Changing a nanobody one round at a time against a DUF411 domain protein

The target is a DUF411 domain-containing protein from Synechococcales.

Target sequence: MTAYRTASCGCCKGWLDHLRANGFSVKDHVVADLEAVKSSLNVPGDLASCHTAKVAGFVIEGHVPAEAIDQLLRQRPAVVGIAVPGMPLGSPGMESSLRSESYTVYSFGRDGSRRTFLQIEA

Starting nanobody, numbered sequentially along the chain: QVQLVETGGGLVQAGGSLRLSCAASGNISSILIMGWFRQAPGKQRELVAAISLLGGTEYADSVKGRFTISRDNTKGSVYLQMNSLKPEDTAVYYCAAIDQDSPYGEFSYWGRGTQVTVSS

Co-folded model of the target and the binder:
């Protein structure tokens, strides 16, 4: 898996650690122009987050849990990728000892349309 | 680059069991999904079972309850335990893999196959 981020992204490290703890081999690429990467990978602007990754032809946008990536790879739907918009508390790399939020992992197509892929409960 | 080699095929009577093994070599740390496909003469190749990096499994309806897939991520090995075999399970069985660079989640690596023949 290849992850793309800016040098200033601190929470990305926690997400990478989460993936590695779940057995994913992840290459961390610091890029000058993350927006160019997102555009070339067809990431919709309203789903964009602080980092972008690519695995087995799929795009992974934001703090997506390893469970969701594993389900994506098992099911192999006709989508560009999956995304967690924003930085929900309790998502991988955003852990809090006080609170976790429920959040949605969305799938998205080339036209930018989104669908619920997986619901994560607090 | 990943290479896959199947072993364990053969001739068995109906109701019997076989265990297929697949050994991966090369860049095994890049493998995400391992699976077994089969192809009977004159039929399309079909997915039998797949197993993800996190151990999630998928089975064809025709083999559920009879076949069990397992993997050793450290060795890059995948296994198929086939119980209660039927003549309709007769096919060439192929090991296959998806790695991190496989296009659009396709199985990009294939073994040469091993013959399984189930006699009545």
């Amino acid at each position: 898996m290849t992850a793309y981020r800016t040098a200033s992204c601190g929470c990305c490290k926690g997400w990478l650690d989460h993936l590695r703890a779940n057995g994913f081999s992840v290459k961390d690429h610091v890029v000058a122009d993350l927006e160019a990467v997102k555009s070339s990978l067809n990431v919709p602007g309203d789903l964009a987050s602080c980092h972008t990754a690519k695995v087995a032809g799929f795009v992974i946008e934001g703090h997506v849990p390893a469970e969701a990536i594993d389900q994506l790879l098992r099911q192999r739907p006709a989508v560009v990728g999956i995304a967690v918009p924003g930085m929900p508390l309790g998502s991988p790399g955003m852990e809090s000892s006080l609170r976790s939020e429920s959040y949605t992992v969305y799938s998205f197509g080339r036209d930018g349309s989104r669908r619920t892929f997986l619901q994560i409960e607090a | 680059q990943v290479q896959l080699v199947e072993t364990g095929g053969g001739l068995v009577q109906a109701g019997g069991s076989l265990r297929l093994s697949c050994a991966a070599s090369g860049n095994i740390s890049s493998i995400l999904i391992m699976g077994w496909f089969r192809q009977a003469p004159g039929k399309q190749r079909e997915l039998v079972a797949a197993i993800s990096l996190l151990g999630g499994t998928e089975y064809a309806d025709s083999v559920k309850g009879r076949f069990t897939i397992s993997r050793d991520n450290t060795k890059g090995s995948v296994y198929l335990q086939m119980n209660s075999l039927k003549p309709e399970d007769t096919a060439v069985y192929y090991c296959a893999a998806i790695d991190q660079d496989s296009p659009y989640g396709e199985f990009s690596y294939w073994g040469r196959g091993t013959q399984v023949t189930v006699s009545s």

Every structure and every effect described here was computed from models and interface scores; none was measured in an experiment.

The first round paired two CDR2 substitutions, L54W and G56S, in the starting design. Together they were predicted to be strongly damaging, so the starting design stayed in place. Leu54 had been packed against the target's Asn22, Ala66 and Asp70, with its backbone hydrogen-bonded to Asp70, while Gly56 only brushed Asp70 and Arg74. The model could not place either new side chain reliably. Tryptophan is much bulkier than leucine and may not have fit the same space, but the pair can't be split to say which change did the harm.

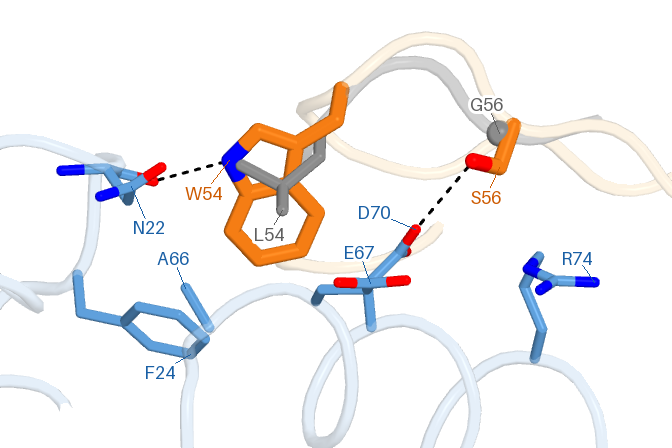
Close-up of L54W and G56S, with the old side chains in gray, the new ones in orange and target residues Asn22, Phe24, Ala66, Glu67, Asp70 and Arg74 in blue. Only one of the repeated predictions is pictured each time, with dashes for its possible hydrogen bonds; the discussion ignores those that don't recur across predictions.

Next came Q100I, in CDR3, again on the starting design. It was computed to be unfavorable and was not kept. The side chain of Gln100 had made a hydrogen bond to the backbone of the target's Met1 and packed against that residue, while its own backbone paired with that of Ala56. Ile100 kept the packing and the backbone pairing but lost the side-chain hydrogen bond. The likely reason is that isoleucine's side chain is purely hydrocarbon and can't replace that polar contact.

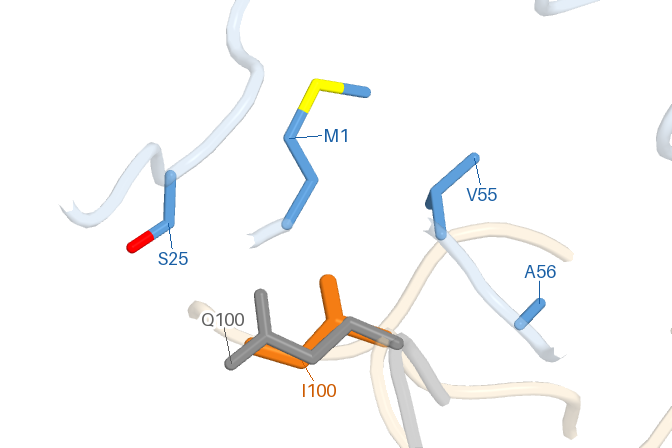
Close-up of Q100I with target residues Met1, Ser25, Val55 and Ala56.

E58K then reversed a charge in CDR2. This substitution was expected to hurt, and the starting design remained the best so far. Glu58 had packed against the target's Arg74 and formed a salt bridge with it. Lys58 made no lasting contact with the target. Lysine and arginine are both positively charged, so the attraction was probably replaced by repulsion.

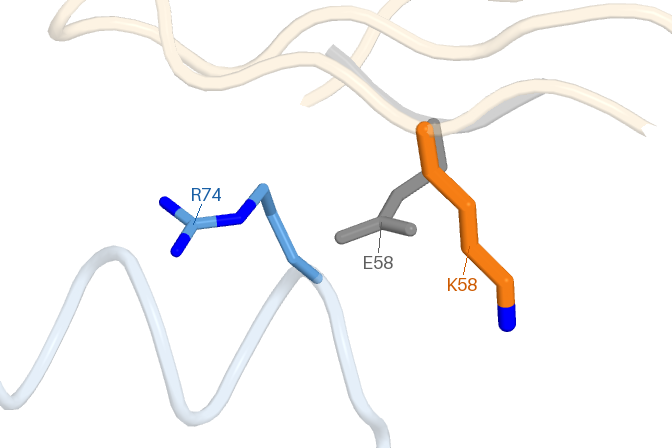
Close-up of E58K with target residue Arg74.

The following round returned to CDR3 position 100 with Q100D. It was predicted to be advantageous, and Asp100 was carried forward. The shorter, acidic side chain still hydrogen-bonded to the backbone of the target's Met1, and the backbone pairing with Ala56 also survived, although the packing on Met1 was no longer seen. This suggests that the polar contact matters more here than the packing. The contacts alone don't show why aspartate should do better than glutamine, which made the same hydrogen bond.

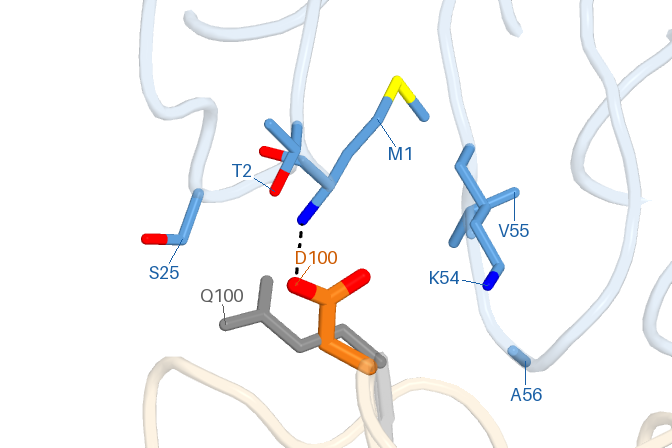
Close-up of Q100D with target residues Met1, Thr2, Ser25, Lys54, Val55 and Ala56.

D100P tested the same position in the new best design. It was computed to be highly unfavorable, and Asp100 stayed. Pro100 packed against the target's Met1 and kept the backbone hydrogen bond with Ala56, but the side-chain hydrogen bond to Met1's backbone was gone. Proline, like isoleucine, has no polar group in its side chain to make that bond, which probably explains at least part of the loss.

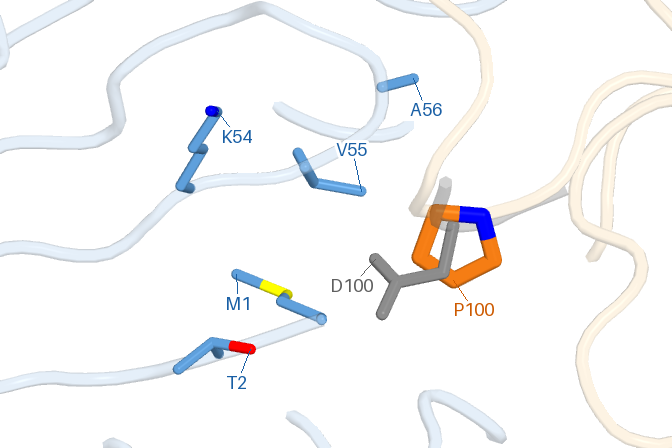
Close-up of D100P with target residues Met1, Thr2, Lys54, Val55 and Ala56.

L32R moved the focus to CDR1. The substitution was predicted to be severely damaging and was dropped. Leu32 had rested against Phe24 and Leu73 of the target, two hydrophobic side chains. Arg32 had no dependable position in the model. A long, positively charged side chain is a poor match for such greasy neighbors, and that is the probable cause.

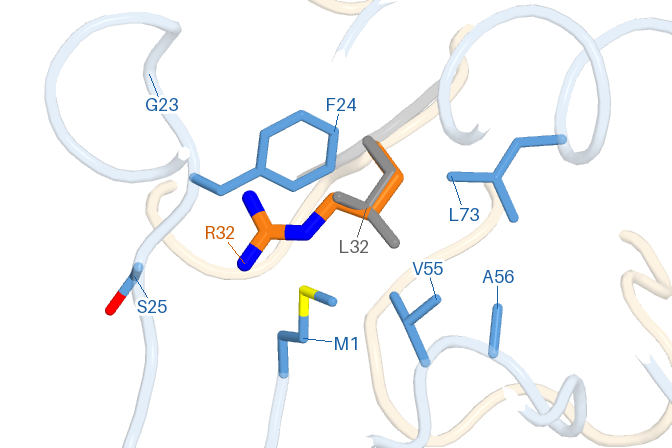
Close-up of L32R with target residues Met1, Gly23, Phe24, Ser25, Val55, Ala56 and Leu73.

A gentler change at the same place, L32I, was combined with T57K in CDR2. The pair was expected to hurt, so the best design so far did not change. Ile32 still packed against the target's Leu73 but no longer reached Phe24. Thr57 had only grazed Arg74, and Lys57 found no stable partner. Elsewhere, Leu54 lost its packing on Ala66, while Ser102 gained a backbone hydrogen bond with Gly57. The lost hydrophobic contacts may account for the result, but the two substitutions were not tested apart.

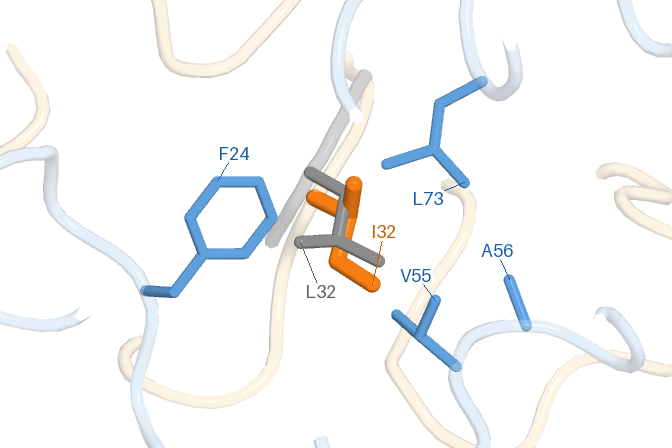
Close-up of L32I with target residues Phe24, Val55, Ala56 and Leu73.

Another pair joined L53W in CDR2 to I98L in CDR3. It was computed to be unfavorable and was set aside. Leu53 had packed on the target's Gly23 and Phe24. Trp53 kept Gly23, lost Phe24 and made a side-chain hydrogen bond to the backbone of Asn22. Leu98 packed on Arg76, which Ile98 had merely brushed along with Ala56. Thr57 and Glu58 also picked up hydrogen bonds, to Arg74 and Gln75. Against these gains, neighboring Leu54 lost its packing on Ala66 and its backbone hydrogen bond to Asp70. Disturbing Leu54 may have cost more than the new contacts returned.

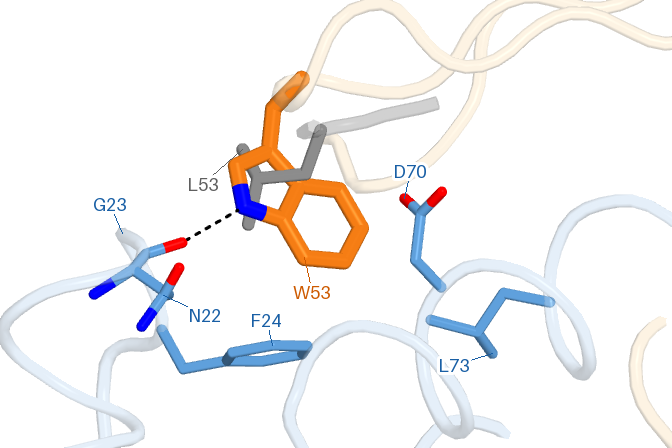
Close-up of L53W with target residues Asn22, Gly23, Phe24, Asp70 and Leu73.

The next round put L54F in CDR2 together with Y104S in CDR3. The combination was predicted to be strongly damaging, and neither was retained. Phe54 still packed against the target's Asn22 and Asp70 and added Phe24, but it gave up Ala66 and the backbone hydrogen bond to Asp70. Ser104 grazed Ala56, Gly57 and Phe58, just as Tyr104 had, and Ser102 gained a backbone bond with Gly57. The larger, flat ring of phenylalanine may suit this spot less well than leucine, though the loss of the tyrosine could also have contributed.

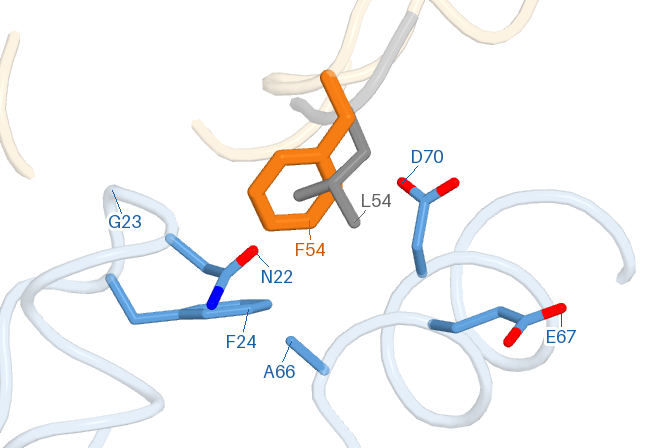
Close-up of L54F with target residues Asn22, Gly23, Phe24, Ala66, Glu67 and Asp70.

L53G then stripped the side chain from position 53 with no other change. It was expected to hurt, and Leu53 stayed. The packing on the target's Gly23 and Phe24 disappeared, leaving only a slight touch on Asp70, and Leu54 next door lost its backbone hydrogen bond to Asp70. Glycine has no side chain with which to cover a hydrophobic residue such as Phe24, which is the simplest explanation.

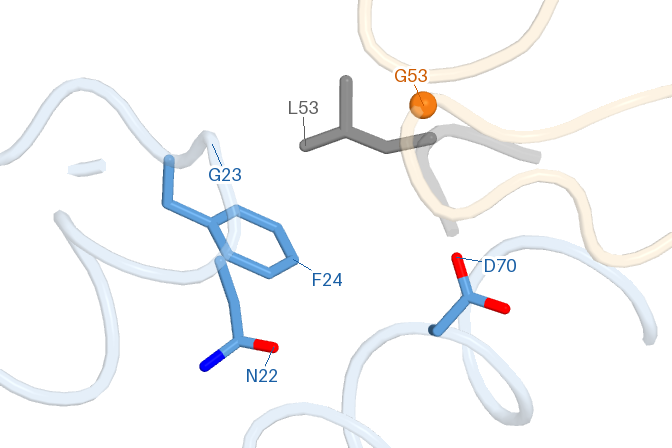
Close-up of L53G with target residues Asn22, Gly23, Phe24 and Asp70.

Two CDR2 positions changed together in L54Y and E58L. The pair was computed to be highly unfavorable and was rejected. Before it, Leu54 held its place against the target's Asn22, Ala66 and Asp70, and Glu58 packed on Arg74. Neither Tyr54 nor Leu58 could be positioned with any certainty. Tyrosine brings bulk and a polar group to a site held by leucine, and leucine removes a negative charge beside an arginine. Either could be to blame.

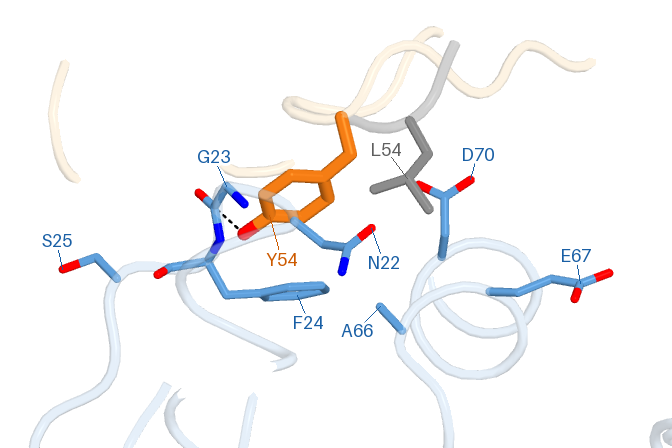
Close-up of L54Y with target residues Asn22, Gly23, Phe24, Ser25, Ala66, Glu67 and Asp70.

G56H and E58D, also both in CDR2, made up the following round. Together they were predicted to be advantageous, and both were carried forward. Where Gly56 had only skimmed the target's Asp70 and Arg74, His56 hydrogen-bonded to Glu67 and packed against Glu67 and Arg74. Asp58, a shorter acid, lost the packing on Arg74 that Glu58 had made. Leu32 also gained contact with Val55. The new histidine contacts are the likelier source of the benefit, since position 58 lost contact, but the pair was never separated.

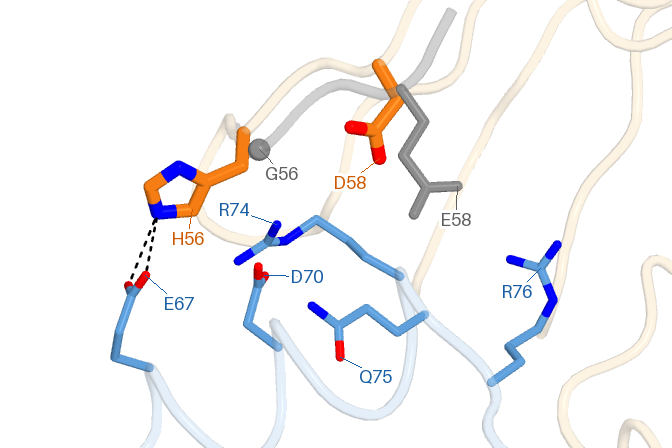
Close-up of G56H and E58D with target residues Glu67, Asp70, Arg74, Gln75 and Arg76.

F107E came next, near the end of CDR3. It was computed to be unfavorable, and Phe107 was kept. Phe107 had only lightly touched the target's Arg76, whereas Glu107 formed a salt bridge with it. On contacts alone this looks like an improvement, so they don't explain the result. It is a useful warning that an added salt bridge does not guarantee a better prediction.

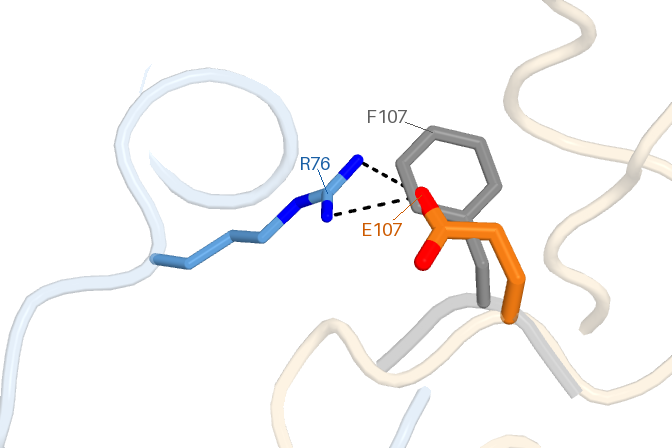
Close-up of F107E with target residue Arg76.

Two CDR3 substitutions, I98Q and Y104H, were then made together. The pair was expected to help, and both joined the best design so far. Ile98 had brushed the target's Ala56 and Arg76; Gln98 instead packed on Leu73 and made a side-chain hydrogen bond to its backbone. His104 kept the same light contacts as Tyr104, with Ala56, Gly57, Phe58 and Arg76. Gly105 lost a backbone hydrogen bond to Arg76. The polar side chain of glutamine probably supplied the gain, though a share from His104 can't be excluded.

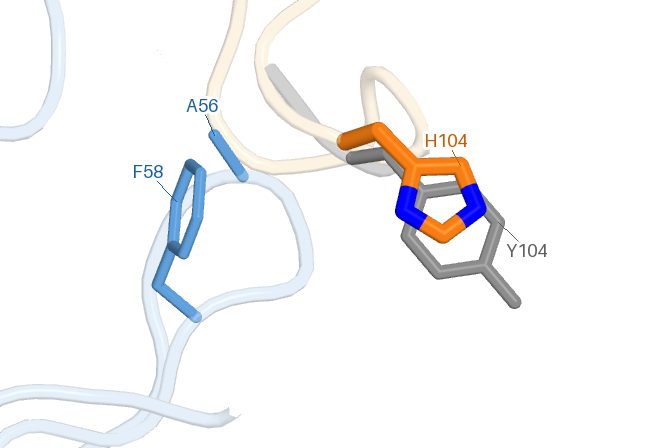
Close-up of Y104H with target residues Ala56 and Phe58.

S52Y and H56Y placed two tyrosines in CDR2. They were predicted to be severely damaging and were not adopted. Ser52 had hydrogen-bonded to the target's Asp70 and packed on Arg74, while His56 had bonded to Glu67 and packed on Glu67 and Arg74. The model settled on no trustworthy position for either tyrosine. Two larger side chains so close together may simply have been too much bulk, but the separate effects are unknown.

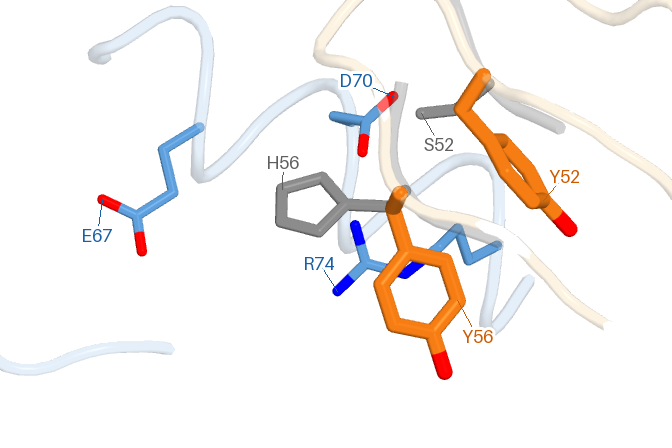
Close-up of H56Y and S52Y with target residues Glu67, Asp70 and Arg74.

L54T in CDR2 was paired with S102L in CDR3. The combination was computed to be highly unfavorable, so the best design so far stood. Thr54 hydrogen-bonded to the target's Asp70 and packed on it, but lost Leu54's contacts with Asn22, Ala66 and Glu67 and its backbone bond to Asp70. Leu102 touched Ala56 and Gly57 as lightly as Ser102 had. Asp100 gained contacts with Val55 and Ala56, while Ser52 lost its packing on Arg74 and His56 its hydrogen bond to Glu67. Threonine is smaller and more polar than leucine, which probably weakened the packing.

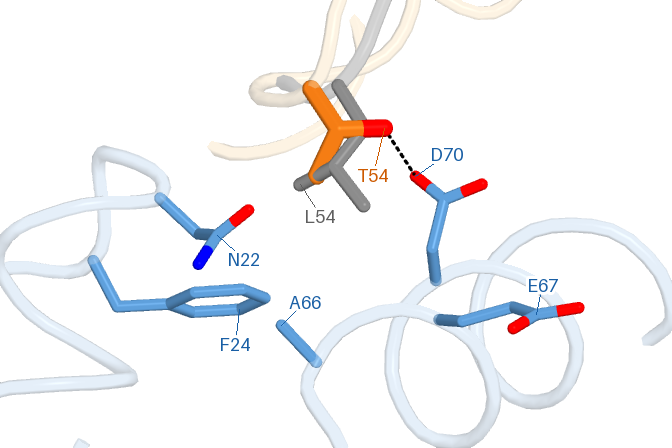
Close-up of L54T with target residues Asn22, Phe24, Ala66, Glu67 and Asp70.

The overall best design therefore carries Q100D, G56H, E58D, I98Q and Y104H, and is predicted to be far better than the starting nanobody.

Final design: QVQLVETGGGLVQAGGSLRLSCAASGNISSILIMGWFRQAPGKQRELVAAISLLGHTDYADSVKGRFTISRDNTKGSVYLQMNSLKPEDTAVYYCAAQDDDSPHGEFSYWGRGTQVTVSS

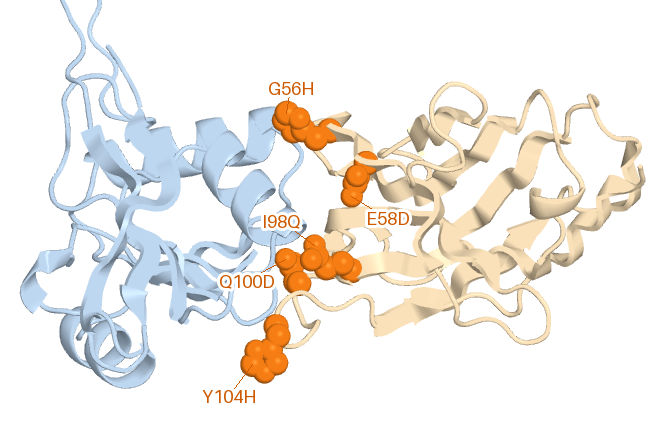
The whole final complex, with the target in pale blue, the binder in pale orange and the side chains that differ from the start shown as orange spheres.

What does this target want from a binder? The predictions favor a hydrophobic core from CDR1 and CDR2. Leu54 is best left alone: tryptophan, phenylalanine, tyrosine and threonine all came with large predicted losses, though always beside a second substitution. Leu53 should keep a side chain that covers Phe24, since glycine alone was unfavorable. Leu32 should stay hydrophobic, because arginine alone was strongly damaging; isoleucine fared poorly too, but only as part of a pair.

Around that core, polar side chains are favored where they can meet a partner. Position 100 suits a short acidic side chain that bonds to Met1's backbone, and isoleucine and proline, which cannot, both did worse. Histidine at 56, facing Glu67 and Arg74, and glutamine at 98, bonding to Leu73's backbone, each arrived in a favorable pair, so their credit is likely but not proven. At 58, near Arg74, a positive charge is best avoided; aspartate was accepted only alongside the histidine. Ser52 is worth keeping for its contacts with Asp70 and Arg74, although its one replacement was tested with another change. The predictions also advise against extra bulk in the middle of CDR2, and against trading Phe107 for a salt bridge to Arg76.